Engineer: The target is an addiction module antidote protein from Candidatus Erwinia dacicola, or possibly one domain of it.

Target: MTNKFNNQQEIVEYLNLQAESGYHRVLIAAIRTVVRDKGVDPVAREACMTIDEVGSTLSGKTEPSFSAILKITKALRLKLHFTIA

Starting nanobody: QVQLQESGGGLVQAGGSLRLSCAASGSTSSFEFAGWYRQAPGKQREFVAISFDDSTNYAGSVKGRFTISRDNAKNTVYLQMNSLEPEDTAVYYCNVNTWDNPYWGQGTQVTVSA

Predicted complex (target, then binder):
């Protein structure tokens, strides 16, 4: 319940798996899970966002800005890469 | 806290059908979404089907043959698998996300013989 991921490789695999669904809200929910595992407070601080801003961005009940998602993924020490489909 | 139990797997000949069930127990609020994933021997786990709000999506390899559905009154997610092929052989996992947490089942084996 408290700590679901043992290392960054597990985080990457989880996020990539959930991205396969094709729904952005599924990926947002996966990011929410990772942020909760790492702690919302330290992630918000690293992203230069308030706790409330992180919460609303990842809530699944609004359409978040792409810039907010990028700030959060950077705070998680993740890089965005594209590959040819 | 939610626990998931998959059932309905087994051995079936190519062209056959199976229906997988994933029953959720414990403290369940409404599901945010639910889905099915699978892992064949020696391969990475892959997406199969997702049910989100009133929408569904499927991996290209199963589209038209598989149907995901939910019974919210029973907190159960189903995967109807028709026209099964040997390439569908895998352990199938359900995933249920509540608004608080994701949950995964332990998997059910599906084996499709030629």
């Amino acid at each position: 319940m408290t700590n679901k991921f043992n290392n960054q490789q597990e985080i990457v695999e989880y996020l990539n798996l959930q991205a396969e669904s094709g729904y952005h809200r599924v990926l947002i929910a996966a990011i929410r899970t990772v942020v909760r595992d790492k702690g919302v407070d330290p992630v918000a601080r690293e992203a230069c966002m308030t706790i409330d801003e992180v919460g609303s961005t990842l809530s699944g009940k609004t359409e978040p800005s792409f810039s907010a998602i990028l700030k959060i993924t950077k705070a998680l020490r993740l890089k965005l890469h594209f590959t040819i489909a | 806290q939610v626990q998931l139990q998959e059932s309905g797997g087994g051995l079936v000949q190519a062209g056959g059908s199976l229906r997988l069930s994933c029953a959720a127990s414990g403290s369940t609020s409404s599901f945010e979404f639910a889905g099915w994933y699978r892992q064949a021997p020696g391969k990475q786990r892959e997406f199969v089907a997702i049910s989100f709000d009133d929408s569904t999506n499927y991996a290209g390899s199963v589209k038209g043959r598989f149907t995901i559905s939910r019974d919210n009154a029973k907190n159960t997610v189903y995967l109807q698998m028709n026209s099964l092929e040997p390439e569908d052989t895998a352990v199938y996992y359900c995933n249920v996300n509540t608004w608080d947490n994701p949950y995964w089942g332990q998997g059910t084996q599906v084996t499709v013989s030629a």

What is the site like?

Analyst: It is largely helical. The target offers a mostly nonpolar patch around Tyr23, Val26 and Ala29, with positively charged Arg25, Arg32 and Arg36 nearby. Numbering is sequential along each chain, with no antibody scheme. All structures and outcomes here are computed, not measured.

Engineer: With the starting nanobody as the reference, should I prioritize phenylalanine 33 to aspartate with serine 55 to histidine?

Analyst: No, predicted binding falls sharply. In CDR1, Phe33 rests on target Val26 and Ala29, whereas aspartate keeps only Val26. Binder His55 loses serine's contact with target Tyr23, and binder Glu32 loses its salt bridge to target Arg32. Burying a charge against nonpolar residues is probably costly, though neither mutation is isolated.

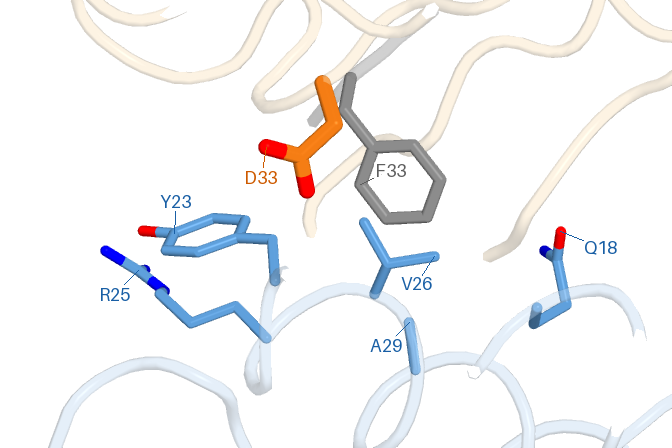
Phenylalanine 33 to aspartate near target Val26 and Ala29, with the old side chain gray, the new orange and target residues blue. Only one of the repeated predictions is pictured each time, with dashes for its possible hydrogen bonds; the text counts only contacts that most of the models share.

Engineer: Does phenylalanine 33 to methionine with asparagine 95 to arginine weaken binding?

Analyst: Yes, greatly, by prediction. The variant has no reliable pose, so its contacts are unknown. It gives up the aromatic ring and puts a long, charged side chain where binder Asn95 only grazes target Gln18.

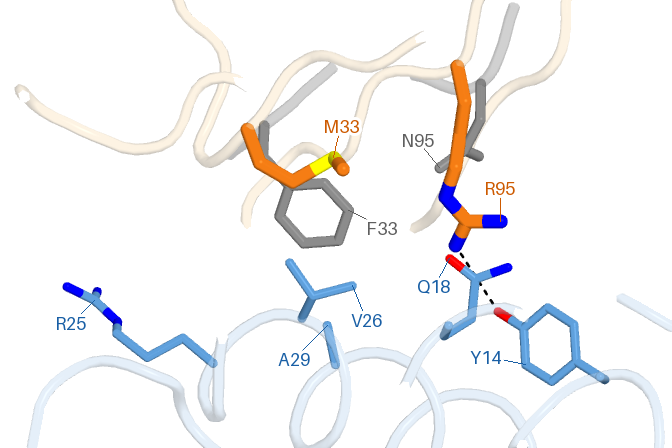
Phenylalanine 33 to methionine and asparagine 95 to arginine, near target Gln18 and Val26.

Engineer: Tighter or looser after aspartate 53 to serine and asparagine 97 to tryptophan?

Analyst: Looser, as modelled. Binder Trp97 covers target Ala29 and Ala30, where asparagine hardly engages, but Ser53 forfeits a salt bridge to target Arg25. The bridge to target Arg32 also goes, while one forms to Arg36. The losses may outweigh the added packing.

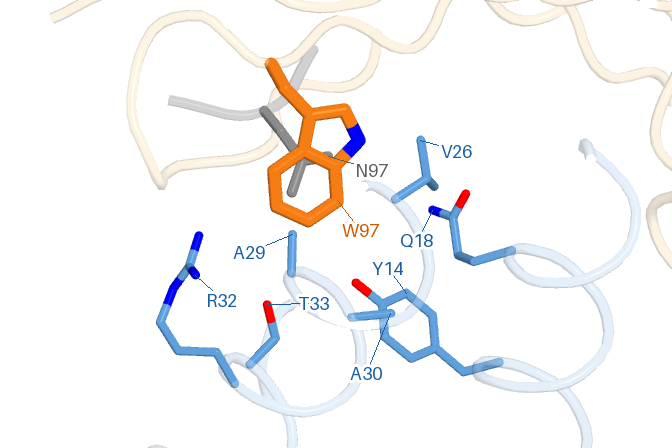
Asparagine 97 to tryptophan, near target Ala29 and Ala30.

Engineer: Pick the word for phenylalanine 33 to methionine, isoleucine 50 to proline and aspartate 53 to glutamate: stronger or weaker?

Analyst: Much weaker, by prediction. The original residues span target Ser21, Tyr23, Arg25, Val26 and Ala29, and the variant finds no dependable pose. Proline could distort the strand entering CDR2, but there are no new contacts to judge from.

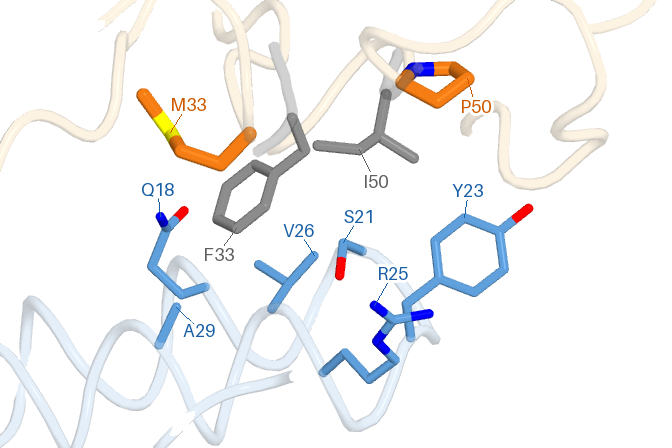
Phenylalanine 33 to methionine and isoleucine 50 to proline, laid onto the reference pose near target Tyr23 and Val26.

Engineer: Should I prioritize tryptophan 99 to tyrosine with proline 102 to serine?

Analyst: Yes, predicted binding rises, and this becomes the reference. In CDR3, Tyr99 keeps tryptophan's contacts with target Gly60 and Lys61. Binder Ser102 trades packing against target Thr33 for a backbone hydrogen bond to Asn3, and framework Trp104 gains target Met1 and Tyr14. Removing proline may free the backbone to meet the target's N-terminus.

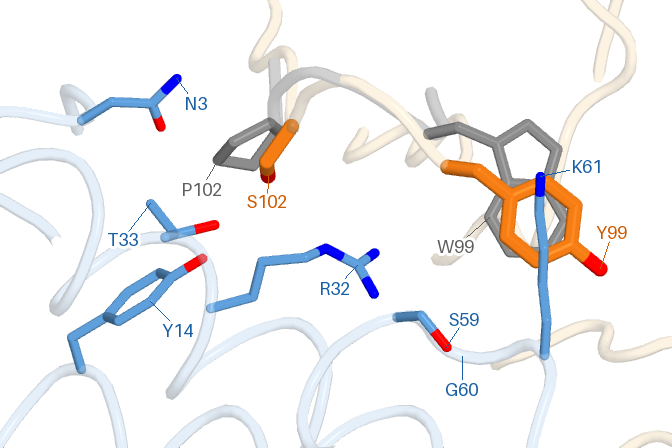
Tryptophan 99 to tyrosine and proline 102 to serine, near target Asn3, Gly60 and Lys61.

Engineer: Do asparagine 57 to isoleucine, asparagine 97 to methionine and serine 102 to alanine weaken binding?

Analyst: No, they strengthen it in the model, and all three join Tyr99 in the reference. Binder Ile57 replaces a hydrogen bond to target Ser21 with packing and keeps Tyr23. Binder Met97 settles against target Gln18, Ala29 and Ala30, which asparagine at most brushes. Binder Ala102 pairs backbone to backbone with target Asn3, which needs no hydroxyl, and binder Phe33 extends onto target Tyr23 and Arg25. Better nonpolar fit is plausible, but no single mutation can be credited.

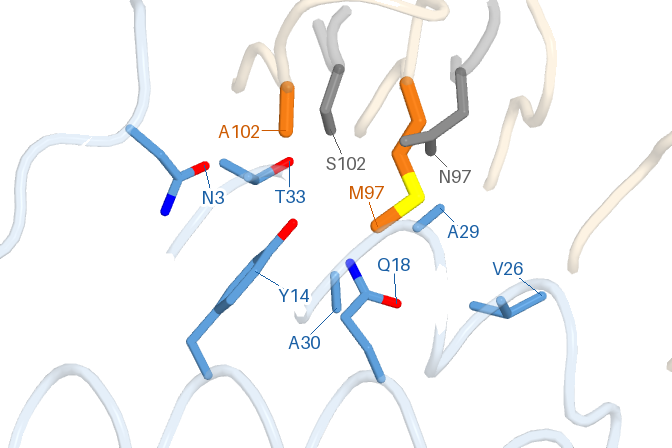
Serine 102 to alanine and asparagine 97 to methionine, near target Asn3, Gln18 and Ala30.

Engineer: Tighter or looser after threonine 28 to isoleucine, serine 30 to proline and serine 55 to valine?

Analyst: Looser, by prediction. Neither CDR1 position holds the target before or after. Binder Val55 gains target Tyr23, and binder Phe52 gains target Arg25 and Val26, but binder Phe33 loses target Tyr23, Arg25 and Ala29.

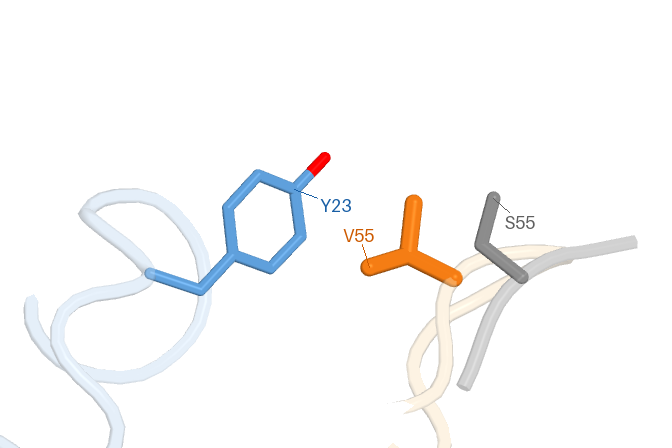
Serine 55 to valine, beside target Tyr23.

Engineer: And just serine 30 to proline with serine 55 to valine: stronger or weaker?

Analyst: Weaker than the reference, as computed. Valine again reaches target Tyr23 while binder Phe33 sheds the same contacts, so the decline doesn't require the mutation at 28.

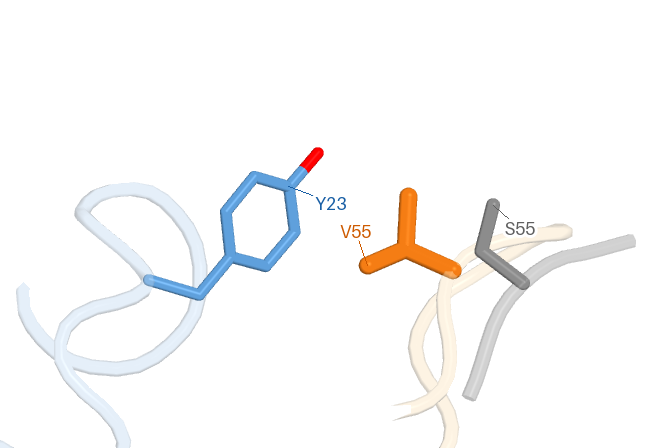
Serine 55 to valine, with target Tyr23.

Engineer: Should I prioritize serine 55 to valine, threonine 56 to lysine and threonine 98 to isoleucine?

Analyst: No, expected binding drops steeply. Binder Lys56 and Ile98 make no lasting contact, and the threonines offer little either. As Val55 meets target Tyr23, binder Phe33 again leaves Tyr23 and Arg25, suggesting competition for that patch. The contacts don't clearly explain the larger fall.

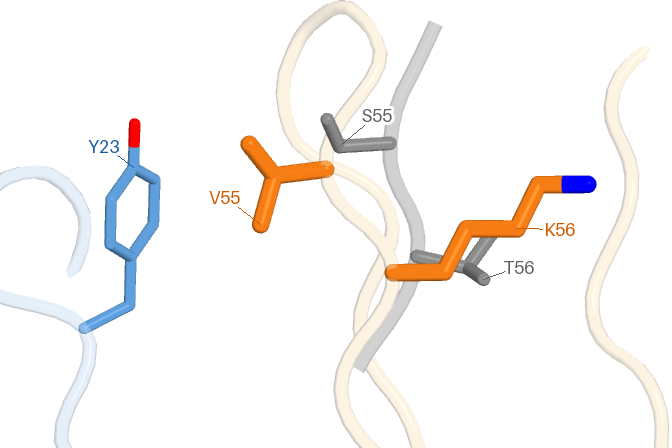
Serine 55 to valine and threonine 56 to lysine, near target Tyr23.

Engineer: Does serine 30 to proline with phenylalanine 52 to glycine weaken binding?

Analyst: No, predicted binding looks about the same, and the reference stays. Glycine loses the ring's contact with target Tyr23, but binder Asp54 may compensate, hydrogen bonding to that tyrosine and forming a salt bridge with target Arg25. Binder Pro30 seems tolerated here, which points toward Val55 in the earlier declines.

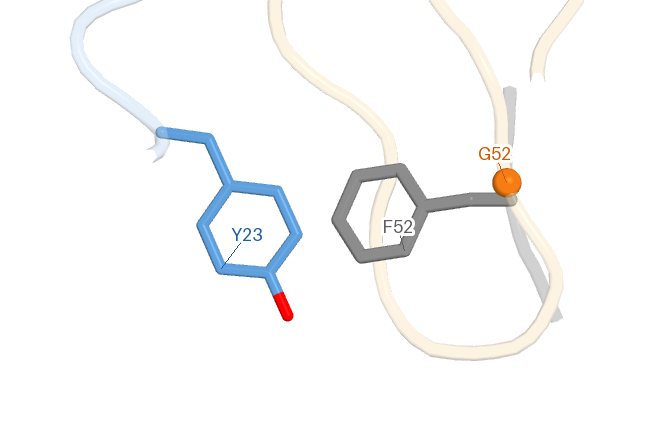
Phenylalanine 52 to glycine, beside target Tyr23.

Engineer: Tighter or looser after serine 30 to proline, aspartate 54 to glycine and serine 55 to valine?

Analyst: Looser, in the model. Binder position 54 has no stable contact either way, and the familiar exchange returns: Val55 gains target Tyr23 while binder Phe33 loses much of its footing. Glycine's flexibility offers no apparent rescue.

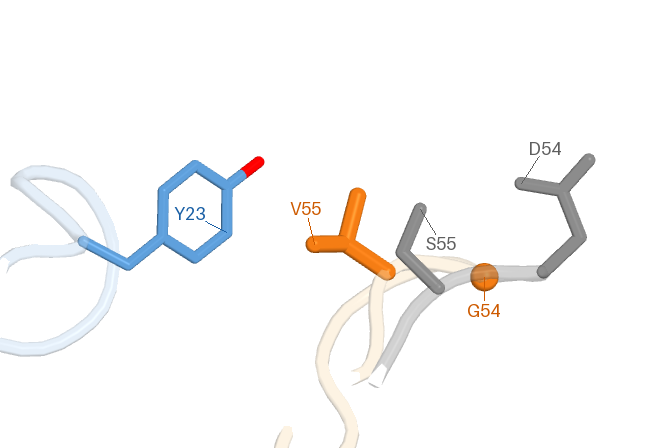
Serine 55 to valine and aspartate 54 to glycine, near target Tyr23.

Engineer: Stronger or weaker with phenylalanine 52 to tyrosine, threonine 98 to lysine and aspartate 100 to asparagine?

Analyst: Far weaker, by prediction. Binder Asn100 hydrogen bonds to target Arg32 and Thr33 but lacks aspartate's salt bridge to Arg36. Binder Lys98 finds no partner and adds positive charge, which those arginines may repel. Binder Tyr52 spreads onto target Arg25 and Val26 as binder Phe33 loses target Tyr23 and Arg25.

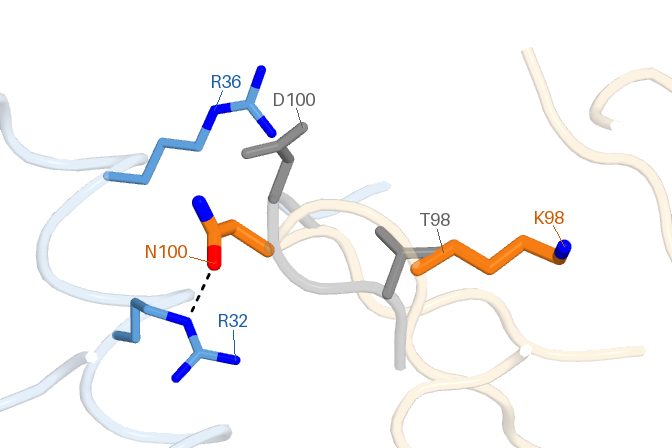
Aspartate 100 to asparagine and threonine 98 to lysine, near target Arg32 and Arg36.

Engineer: Should I prioritize phenylalanine 52 to valine with isoleucine 57 to aspartate?

Analyst: No, modelled binding falls heavily. Both new residues still touch target Tyr23, but Asp57 loses target Ser21, and binder Phe33 loses target Tyr23 and Arg25. A carboxylate probably pays more than isoleucine for shedding water here.

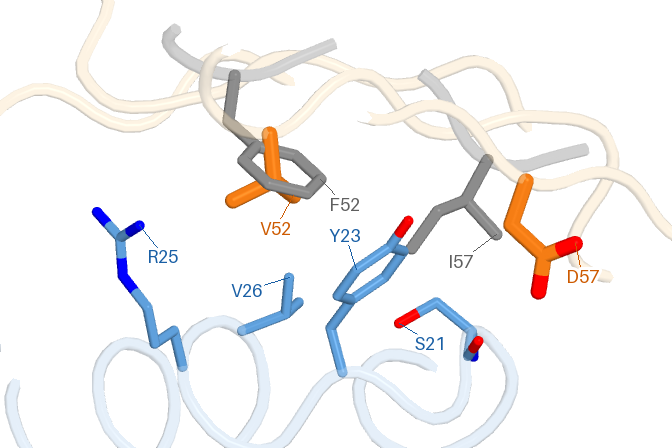
Isoleucine 57 to aspartate and phenylalanine 52 to valine, near target Ser21 and Tyr23.

Engineer: Does phenylalanine 33 to arginine with isoleucine 57 to valine weaken binding?

Analyst: Yes, the predicted loss is large. Of the ring's broad footprint, arginine retains only target Val26, and it brings a like charge near target Arg25. The shorter valine loses target Tyr23 and scarcely reaches Ser21. Both could contribute.

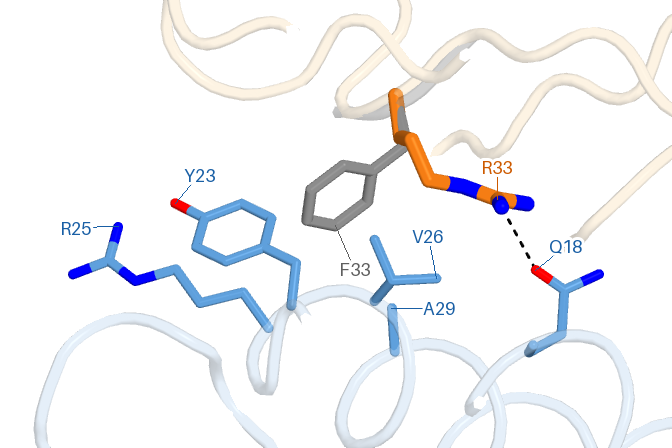
Phenylalanine 33 to arginine, near target Arg25 and Val26.

Engineer: Tighter or looser after phenylalanine 33 to asparagine, tyrosine 99 to tryptophan and asparagine 101 to aspartate?

Analyst: Much looser, as computed. Small, polar Asn33 merely skims target Val26 and Ala29, probably leaving that patch poorly covered. Binder Trp99 swaps a backbone hydrogen bond to target Arg32 for packing. Binder Asp101 stays marginal, like the asparagine, and neighbouring Asp100 loses its bridge to target Arg36.

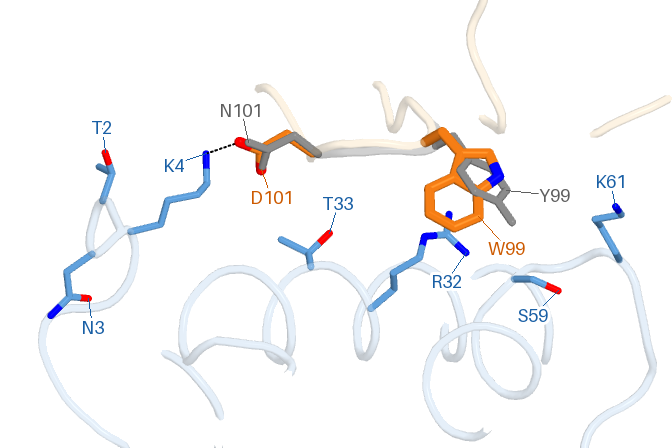
Tyrosine 99 to tryptophan and asparagine 101 to aspartate, near target Arg32, Thr33 and Ser59.

Engineer: Pick the word for glutamate 32 to tryptophan, tyrosine 99 to glycine and aspartate 100 to valine: stronger or weaker?

Analyst: Far weaker, by prediction. This trial removes the salt bridges to target Arg32 and Arg36. Tryptophan instead leans on target Arg25 and valine on Arg32, while glycine loses tyrosine's hold on target Arg32 and Ser59. Nonpolar contact seems a poor substitute for charge pairing here.

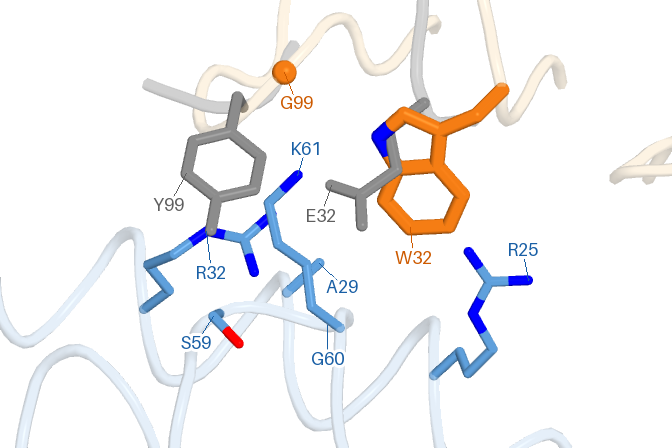
Glutamate 32 to tryptophan and tyrosine 99 to glycine, near target Arg25, Arg32 and Ser59.

Engineer: Should I prioritize phenylalanine 33 to glutamine, phenylalanine 52 to leucine and aspartate 100 to serine?

Analyst: No, predicted binding falls a long way. Glutamine keeps only target Val26, and serine reduces the bridge with target Arg36 to a glancing touch. Leucine adds target Arg25 and Val26, apparently too little to compensate.

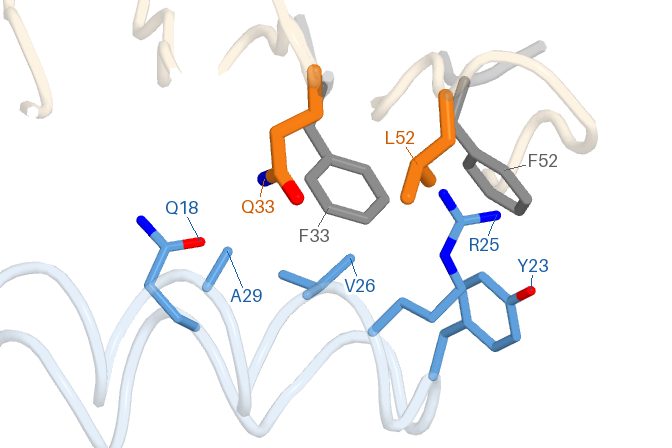
Phenylalanine 33 to glutamine and phenylalanine 52 to leucine, near target Tyr23, Arg25 and Val26.

Engineer: Which design is best overall?

Analyst: The sixth trial's, predicted to bind far better than the start. It carries asparagine 57 to isoleucine, asparagine 97 to methionine, tryptophan 99 to tyrosine and proline 102 to alanine.

Final sequence: QVQLQESGGGLVQAGGSLRLSCAASGSTSSFEFAGWYRQAPGKQREFVAISFDDSTIYAGSVKGRFTISRDNAKNTVYLQMNSLEPEDTAVYYCNVMTYDNAYWGQGTQVTVSA

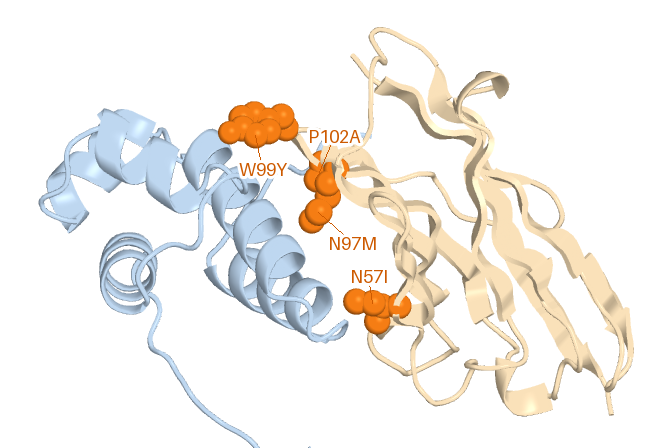
The final complex, with the target pale blue, the binder pale orange and side chains that differ from the start as orange spheres.

Engineer: What does this target want from a binder?

Analyst: The predictions favor a nonpolar centre: aromatic Phe33 over target Tyr23, Arg25, Val26 and Ala29, supported by binder Ile57 and Met97. They favor acidic Glu32 and Asp100 facing target Arg32 and Arg36, and a small residue at binder 102 whose backbone pairs with target Asn3. Binder Tyr99 and framework Tyr37, Phe47 and Trp104 extend the interface.

They disfavor variants that replace binder Phe33 or Asp100, or introduce Val55 or Asp57, although each of those mutations comes with others. Above all, they warn against gaining a CDR2 contact at the expense of binder Phe33's packing.